# Mutational analysis of a minibinder against a bAvd-like protein

The target was a bAvd-like domain-containing protein from Bacteroidota.

Target sequence: MAIYDNLPVFKETYDLLLQFIRLSNGLQRDFRYTIGERLRSVMMDLCIDIYRANADREKLTFIATAREKVVAIKIQIRVLHDTRQISTKQYAQLIDHIESISKQLASWNKYVKKQRTENELK

Starting binder sequence: SAEEKHREMRRLFREMGGYLAEALDLSYDLSDADDGDEKDELEEAIEEALAKAKAVVERIMELMAQ

Co-folded model of the target and the binder:
């Protein structure tokens, strides 16, 4: 039985946050303290949720919280693109990261559920 | 010990958050800067803050792998 490796999703979440910081100098002032600050905060909290899901026995709770933050990030990135605060290229780069993170969290969730079911049957 | 690891991880996440918040604030200052020398100094400061964040993240990942 393979052990789930959660270091890749943590690293990619950090890379997403780094990518956002590197493009943030293009944000107009009206977006800095609203969406800009919220995105930095939610991406940082996503890193923490992934760590907690790794470290804690209540893995499904933290994975669920992380997946909610993925949705919030996608919405806010979409708003930045729709309001022309980021280019289409910058939008695509951020979305590629967040979609990869979303898939990894879904796989992790499925793995944890499978482990619980197998332990209950044995 | 597990208590020492948890304390260290909380400290590391606080440091990571601090350096990234600093980098973001500096990025906003860079956007507002008009002077080339000021822009160069801000770019250097941003890279320094990101390098510090990277070192903290590498330490976090090392502890996660243990």
């Amino acid at each position: 039985m393979a052990i789930y490796d959660n270091l890749p999703v943590f690293k990619e979440t950090y890379d997403l946050l780094l990518q956002f910081i590197r493009l943030s100098n293009g944000l107009q002032r009206d977006f800095r303290y609203t969406i800009g600050e919220r995105l930095r905060s939610v991406m940082m909290d996503l890193c923490i949720d992934i760590y907690r899901a790794n470290a804690d026995r209540e893995k499904l709770t933290f994975i669920a919280t992380a997946r909610e933050k993925v949705v919030a990030i996608k919405i806010q990135i979409r708003v930045l693109h729709d309001t022309r605060q980021i280019s289409t290229k910058q939008y695509a780069q951020l979305i590629d990261h967040i979609e990869s993170i979303s898939k990894q969290l879904a796989s992790w969730n499925k793995y944890v559920k499978k482990q619980r079911t197998e332990n209950e049957l044995k | 010990s597990a208590e020492e690891k948890h304390r260290e991880m909380r400290r590391l996440f606080r440091e990571m958050g601090g350096y990234l918040a600093e980098a973001l604030d500096l990025s906003y200052d860079l956007s507002d800067a008009d002077d080339g020398d000021e822009k160069d100094e801000l770019e250097e400061a941003i890279e320094e803050a990101l390098a510090k964040a990277k070192a903290v993240v590498e330490r976090i990942m090392e502890l996660m792998a243990q």

All structures and binding effects described here were predicted computationally rather than measured in the laboratory.

## 1. Design F13D

The bottom line on F13D was far poorer predicted binding than for the starting design, which remained the current lead. On binder helix 1, F13 had nestled among target residues F10, M44, C47, I48 and Y51. With aspartate there, the binder could not be placed reliably, probably because a small, charged side chain suited this hydrophobic patch poorly.

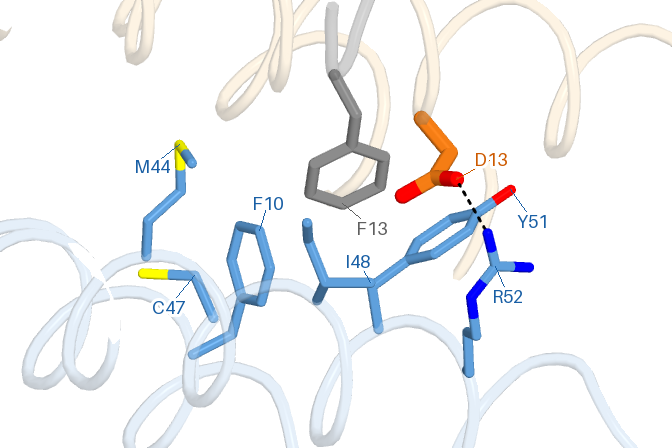
Close-up of F13D, with the old side chain in gray, the new one in orange, and target residues F10, M44, C47, I48 and Y51 in blue. These views use one predicted model apiece and draw its polar contacts as dashes; the description keeps to bonds found in a majority of the models.

## 2. Design F13Y

F13Y was flagged for a large predicted loss of affinity and was not retained. Tyrosine preserved the ring that had lain against the target's hydrophobic patch, yet no dependable binding mode emerged. The added hydroxyl may have lacked either room or a hydrogen-bonding partner.

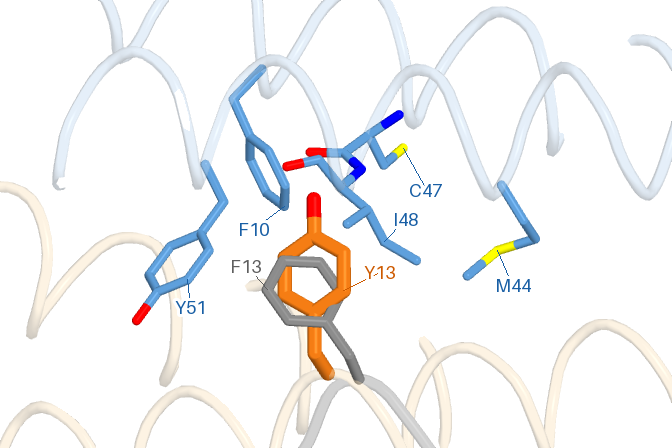
F13Y with target residues F10, M44, C47, I48 and Y51.

## 3. Design Y28Q

Predicted binding by the Y28Q variant trailed far behind that of the current lead, so tyrosine stayed. Y28, on binder helix 1, had rested against target S24 and R32, whereas the glutamine variant had no well-defined position on the target. A flexible amide was presumably a poor substitute for the broad face of an aromatic ring.

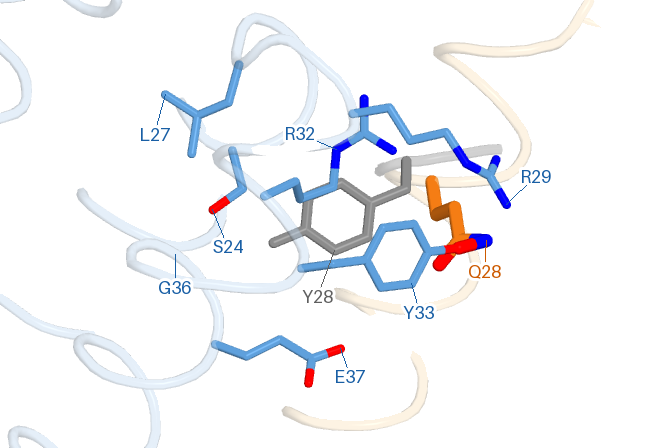
Y28Q with target residues including S24, R32 and Y33.

## 4. Design M64V

Per the model, M64V probably impaired recognition of the target severely, and it was set aside. Near the end of binder helix 2, M64 had reached target L7, F10, Y51 and N54. The valine complex was too uncertain to assign contacts, but a short, β-branched side chain seemed unlikely to span the same residues.

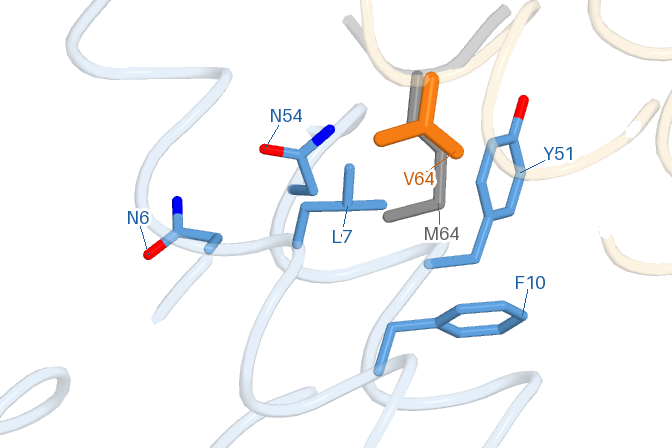
M64V with target residues N6, L7, F10, Y51 and N54.

## 5. Design V57L

The binder carrying V57L was predicted to underperform the current lead and was not kept. On binder helix 2, V57 had contacted target Y14, and leucine reached F10 and K11 as well. However, binder M16 lost contact with target C47, and binder S27 lost its hydrogen bonds to target S24 and the N25 backbone. The extra bulk may have shifted the binder enough to loosen these distant interactions.

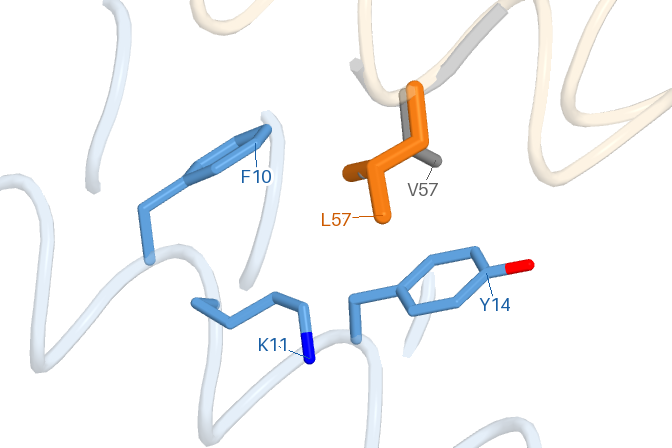
V57L with target residues F10, K11 and Y14.

## 6. Design S31Y

The net result of S31Y was poorer predicted binding, and serine was retained. S31, on binder helix 1, had lain against target N25 and hydrogen-bonded to its backbone and to target R32. Tyrosine touched target N25, G26 and R32 but made neither bond. Nearby, binder S27 exchanged its own hydrogen bonds for simple contact with target N25. The larger surface apparently did not compensate for the lost polar network.

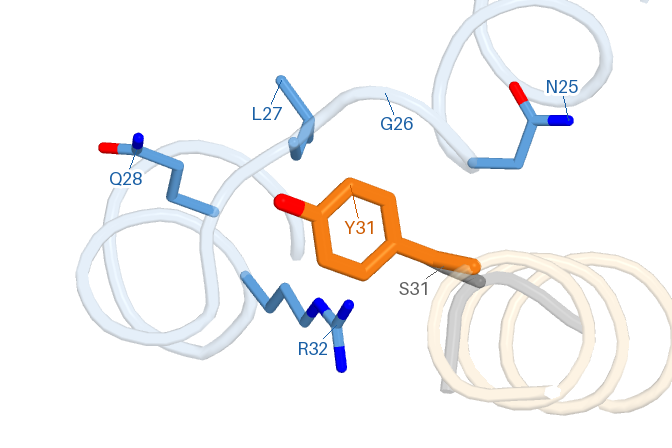
S31Y with target residues including N25, G26 and R32.

## 7. Design S27P

S27P was flagged for a steep drop in predicted affinity and was discarded. S27 had linked binder helix 1 to target S24 and the N25 backbone through hydrogen bonds, while the variant gave no trustworthy complex. Proline lacks both a hydroxyl and a backbone amide hydrogen, so it probably removed those links and distorted the helix too.

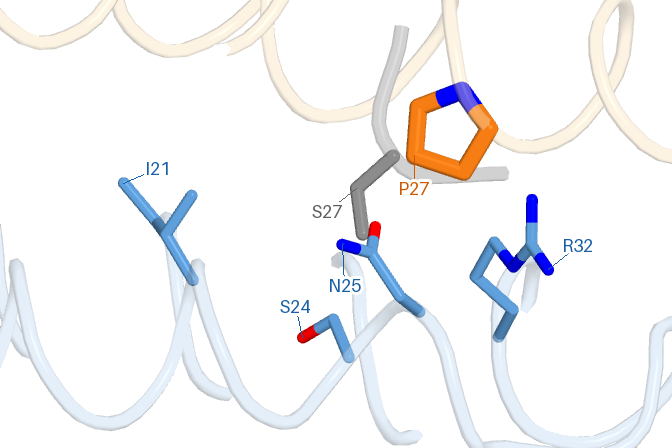
S27P with target residues I21, S24, N25 and R32.

## 8. Design L24K

Modelled binding by the L24K variant fell short of that of the current lead, which stayed unchanged. L24, on binder helix 1, had leaned against target R40. Lysine kept that contact and formed a salt bridge with target E37, but it also brought a positive charge close to the arginine. Binder A21 lost contact with target R40, and binder S27 again traded its hydrogen bonds for contact with target N25. Repulsion and these losses plausibly outweighed the new ion pair.

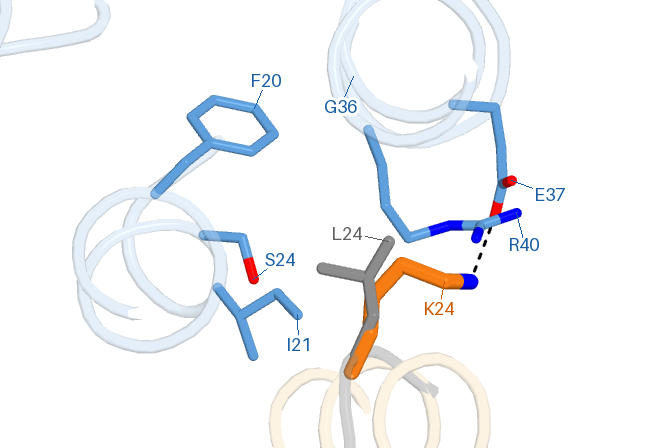
L24K with target residues including S24, E37 and R40.

## 9. Design K54D

According to the model, K54D probably enhanced recognition of the target greatly, and this design became the current lead. K54, on binder helix 2, had only grazed target Y14. Aspartate hydrogen-bonded to that tyrosine through both its side chain and its backbone, although binder L50 lost contact with target L18. A short carboxylate, well suited to accepting a bond from a tyrosine hydroxyl, was the likely source of the gain.

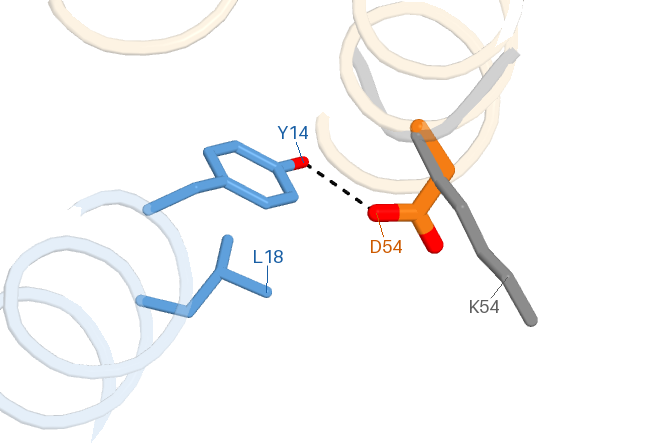
K54D with target residues Y14 and L18.

## 10. Design Y28E

With Y28E added to K54D, the binder was predicted to underperform the current lead by a wide margin, and Y28E was dropped. In the lead, binder Y28 contacted target S24, R32 and Y33 and hydrogen-bonded to the R32 backbone. Glutamate engaged only target Y33, through contact and a hydrogen bond. Binder M16 and L20 also separated from target C47 and Y14, respectively, and binder S27 lost its bond to target S24. As with glutamine, removing the ring appeared costly.

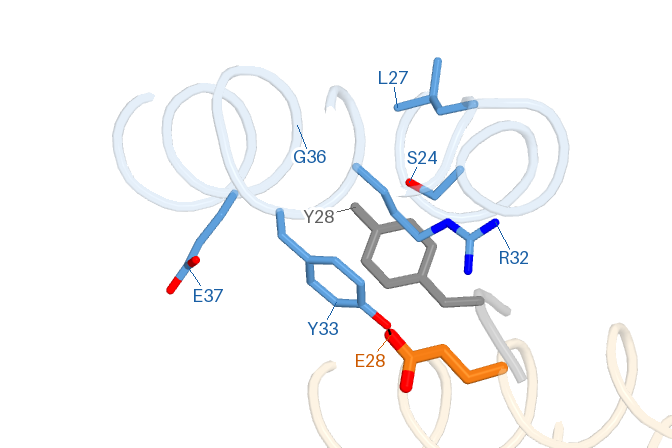
Y28E with target residues including S24, R32 and Y33.

## 11. Design Y28F

For Y28F, the bottom line was improved predicted binding, making K54D+Y28F the current lead. Phenylalanine stayed against target R32 and Y33 but gave up the tyrosine's contact with target S24 and its bond to the R32 backbone. Binder L24 gained contact with target E37. This suggested that the ring mattered and the hydroxyl was dispensable, although the contacts did not fully explain the improvement.

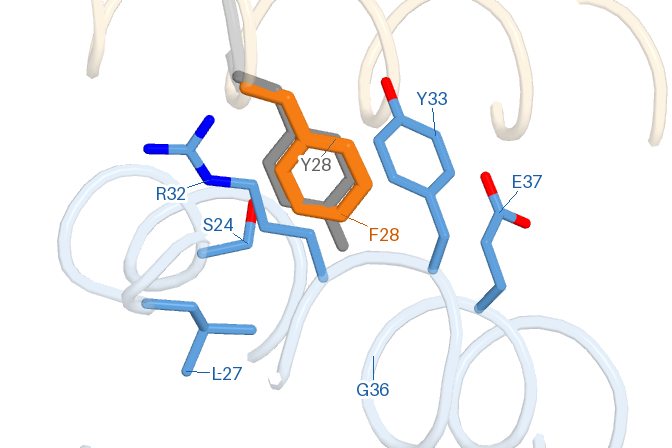
Y28F with target residues including S24, R32, Y33 and E37.

## 12. Design I60T

I60T registered as roughly neutral for predicted affinity and was not carried forward. At this site on binder helix 2, isoleucine and threonine both contacted target F10, and the variant added a hydrogen bond between binder H6 and target Y51. Threonine, also β-branched, may have preserved enough of the original shape despite its polarity.

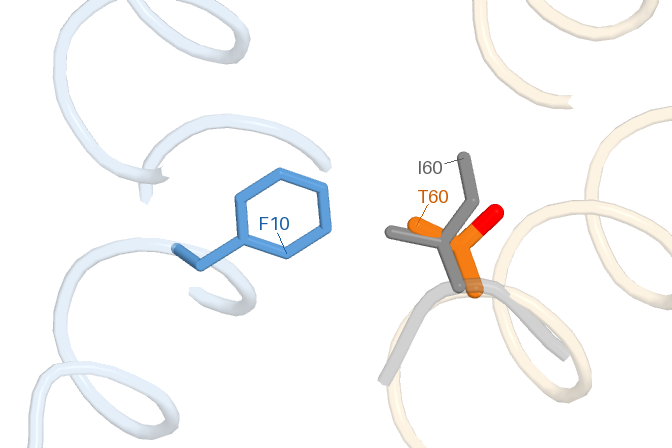
I60T with target residue F10.

## 13. Design F28R

Computed binding by the F28R variant lagged far behind that of the current lead, so phenylalanine was kept. Binder F28 had lain against target R32 and Y33, but the arginine variant could not be positioned with any certainty. Loss of the ring was again a likely cause, perhaps compounded by a positive charge near target R32.

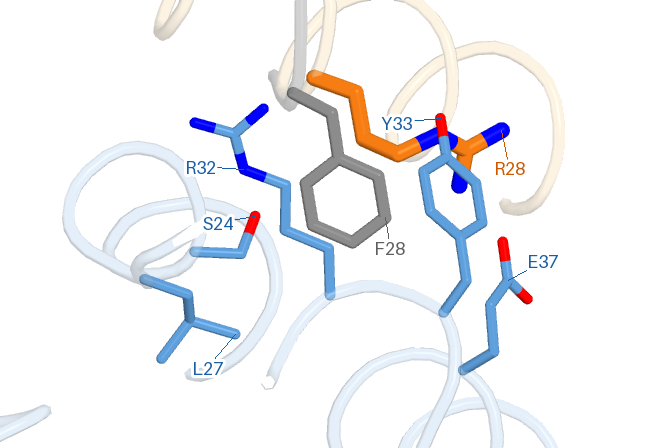
F28R superimposed on the earlier design's pose, with target residues including R32 and Y33.

## 14. Design L20V

Per the model, L20V probably left recognition of the target intact, and the current lead was unchanged. L20, on binder helix 1, had contacted target Y14, L17 and I21. Valine kept the latter two and touched target R40 in place of Y14. The conserved aliphatic contacts may explain why the smaller side chain was tolerated.

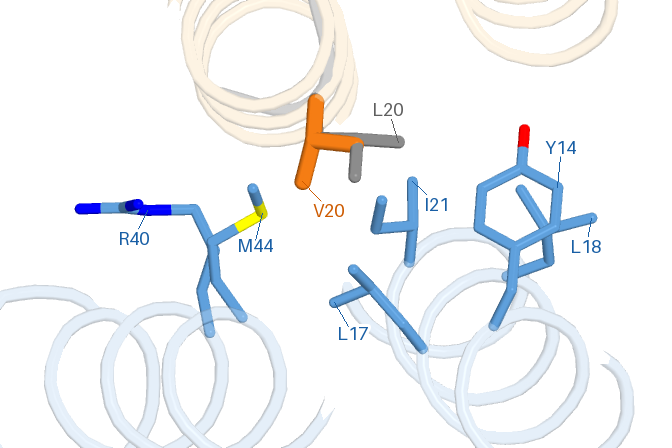
L20V with target residues including Y14, L17, I21 and R40.

## 15. Design M16I

The binder carrying M16I was predicted to bind far less well than the current lead, and methionine was retained. From binder helix 1, M16 had extended to target Y14, M44 and C47, whereas isoleucine reached only the first two. That difference alone hardly explained so large an effect, though the site may require a long, flexible, unbranched side chain.

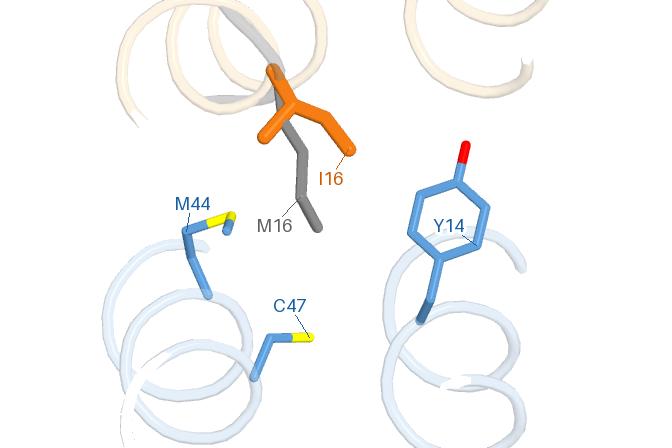
M16I with target residues Y14, M44 and C47.

## 16. Design D25I

The net result of D25I was essentially unchanged predicted binding, and the mutation was not adopted. D25, on binder helix 1, had sat near the like charge of target E37. Isoleucine removed that pairing but only brushed target Y33, suggesting that this position contributed little with either residue.

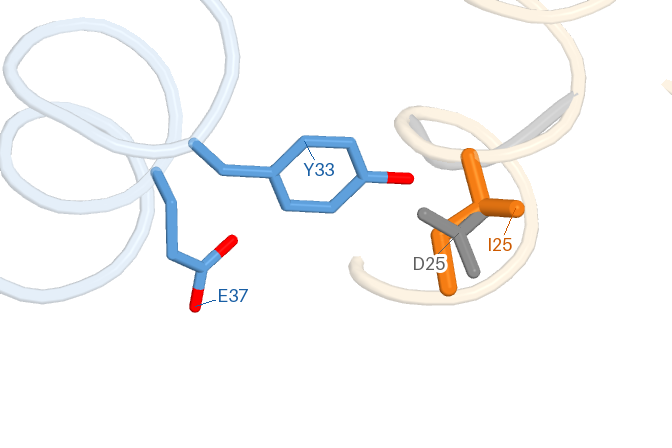
D25I with target residues Y33 and E37.

## Final design and target preferences

The best design in the series was K54D+Y28F. It was predicted to bind far better than the starting design, and its interface was modelled with confidence.

Final binder sequence: SAEEKHREMRRLFREMGGYLAEALDLSFDLSDADDGDEKDELEEAIEEALAKADAVVERIMELMAQ

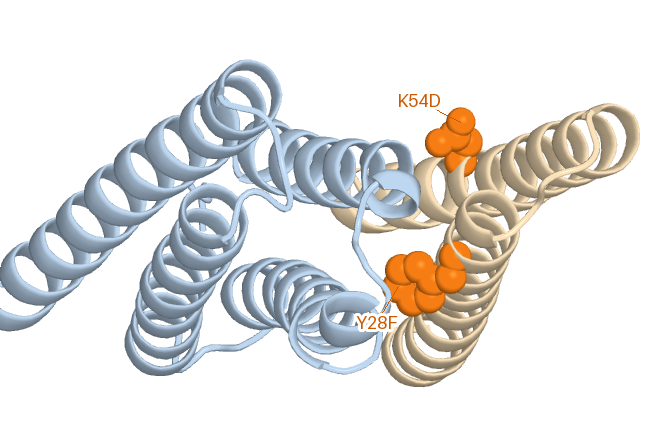
The whole final complex, with the target in pale blue, the binder in pale orange, and the side chains changed by K54D+Y28F as orange spheres.

The predictions favored closely fitting hydrophobic side chains at the core of the interface. These were phenylalanine at binder position 13, against target F10, M44, I48 and Y51; methionine at 16, against target Y14, M44 and C47; and methionine at 64, against target L7, F10 and Y51. A negative charge or even an added hydroxyl at 13 was strongly disfavored, as were the β-branched replacements for either methionine. At binder position 57, compact valine was preferred to leucine.

At binder position 28, the predictions favored an aromatic ring against target R32 and Y33, with phenylalanine ahead of tyrosine and glutamine, glutamate and arginine far behind. They also favored aspartate at 54, hydrogen-bonded to target Y14, and serines at 27 and 31, whose small hydroxyl side chains suited the polar site around target S24, N25 and R32. Salt bridges from binder D32 to target R29 and R32, and from binder E47 to target R22, were present in the final model but were not tested.

The binder tolerated valine at 20, isoleucine at 25 and threonine at 60 without predicted benefit. The predictions argued against proline at 27, tyrosine at 31 and lysine at 24 beside target R40, and more generally against gaining local contacts at the expense of the serines' hydrogen bonds.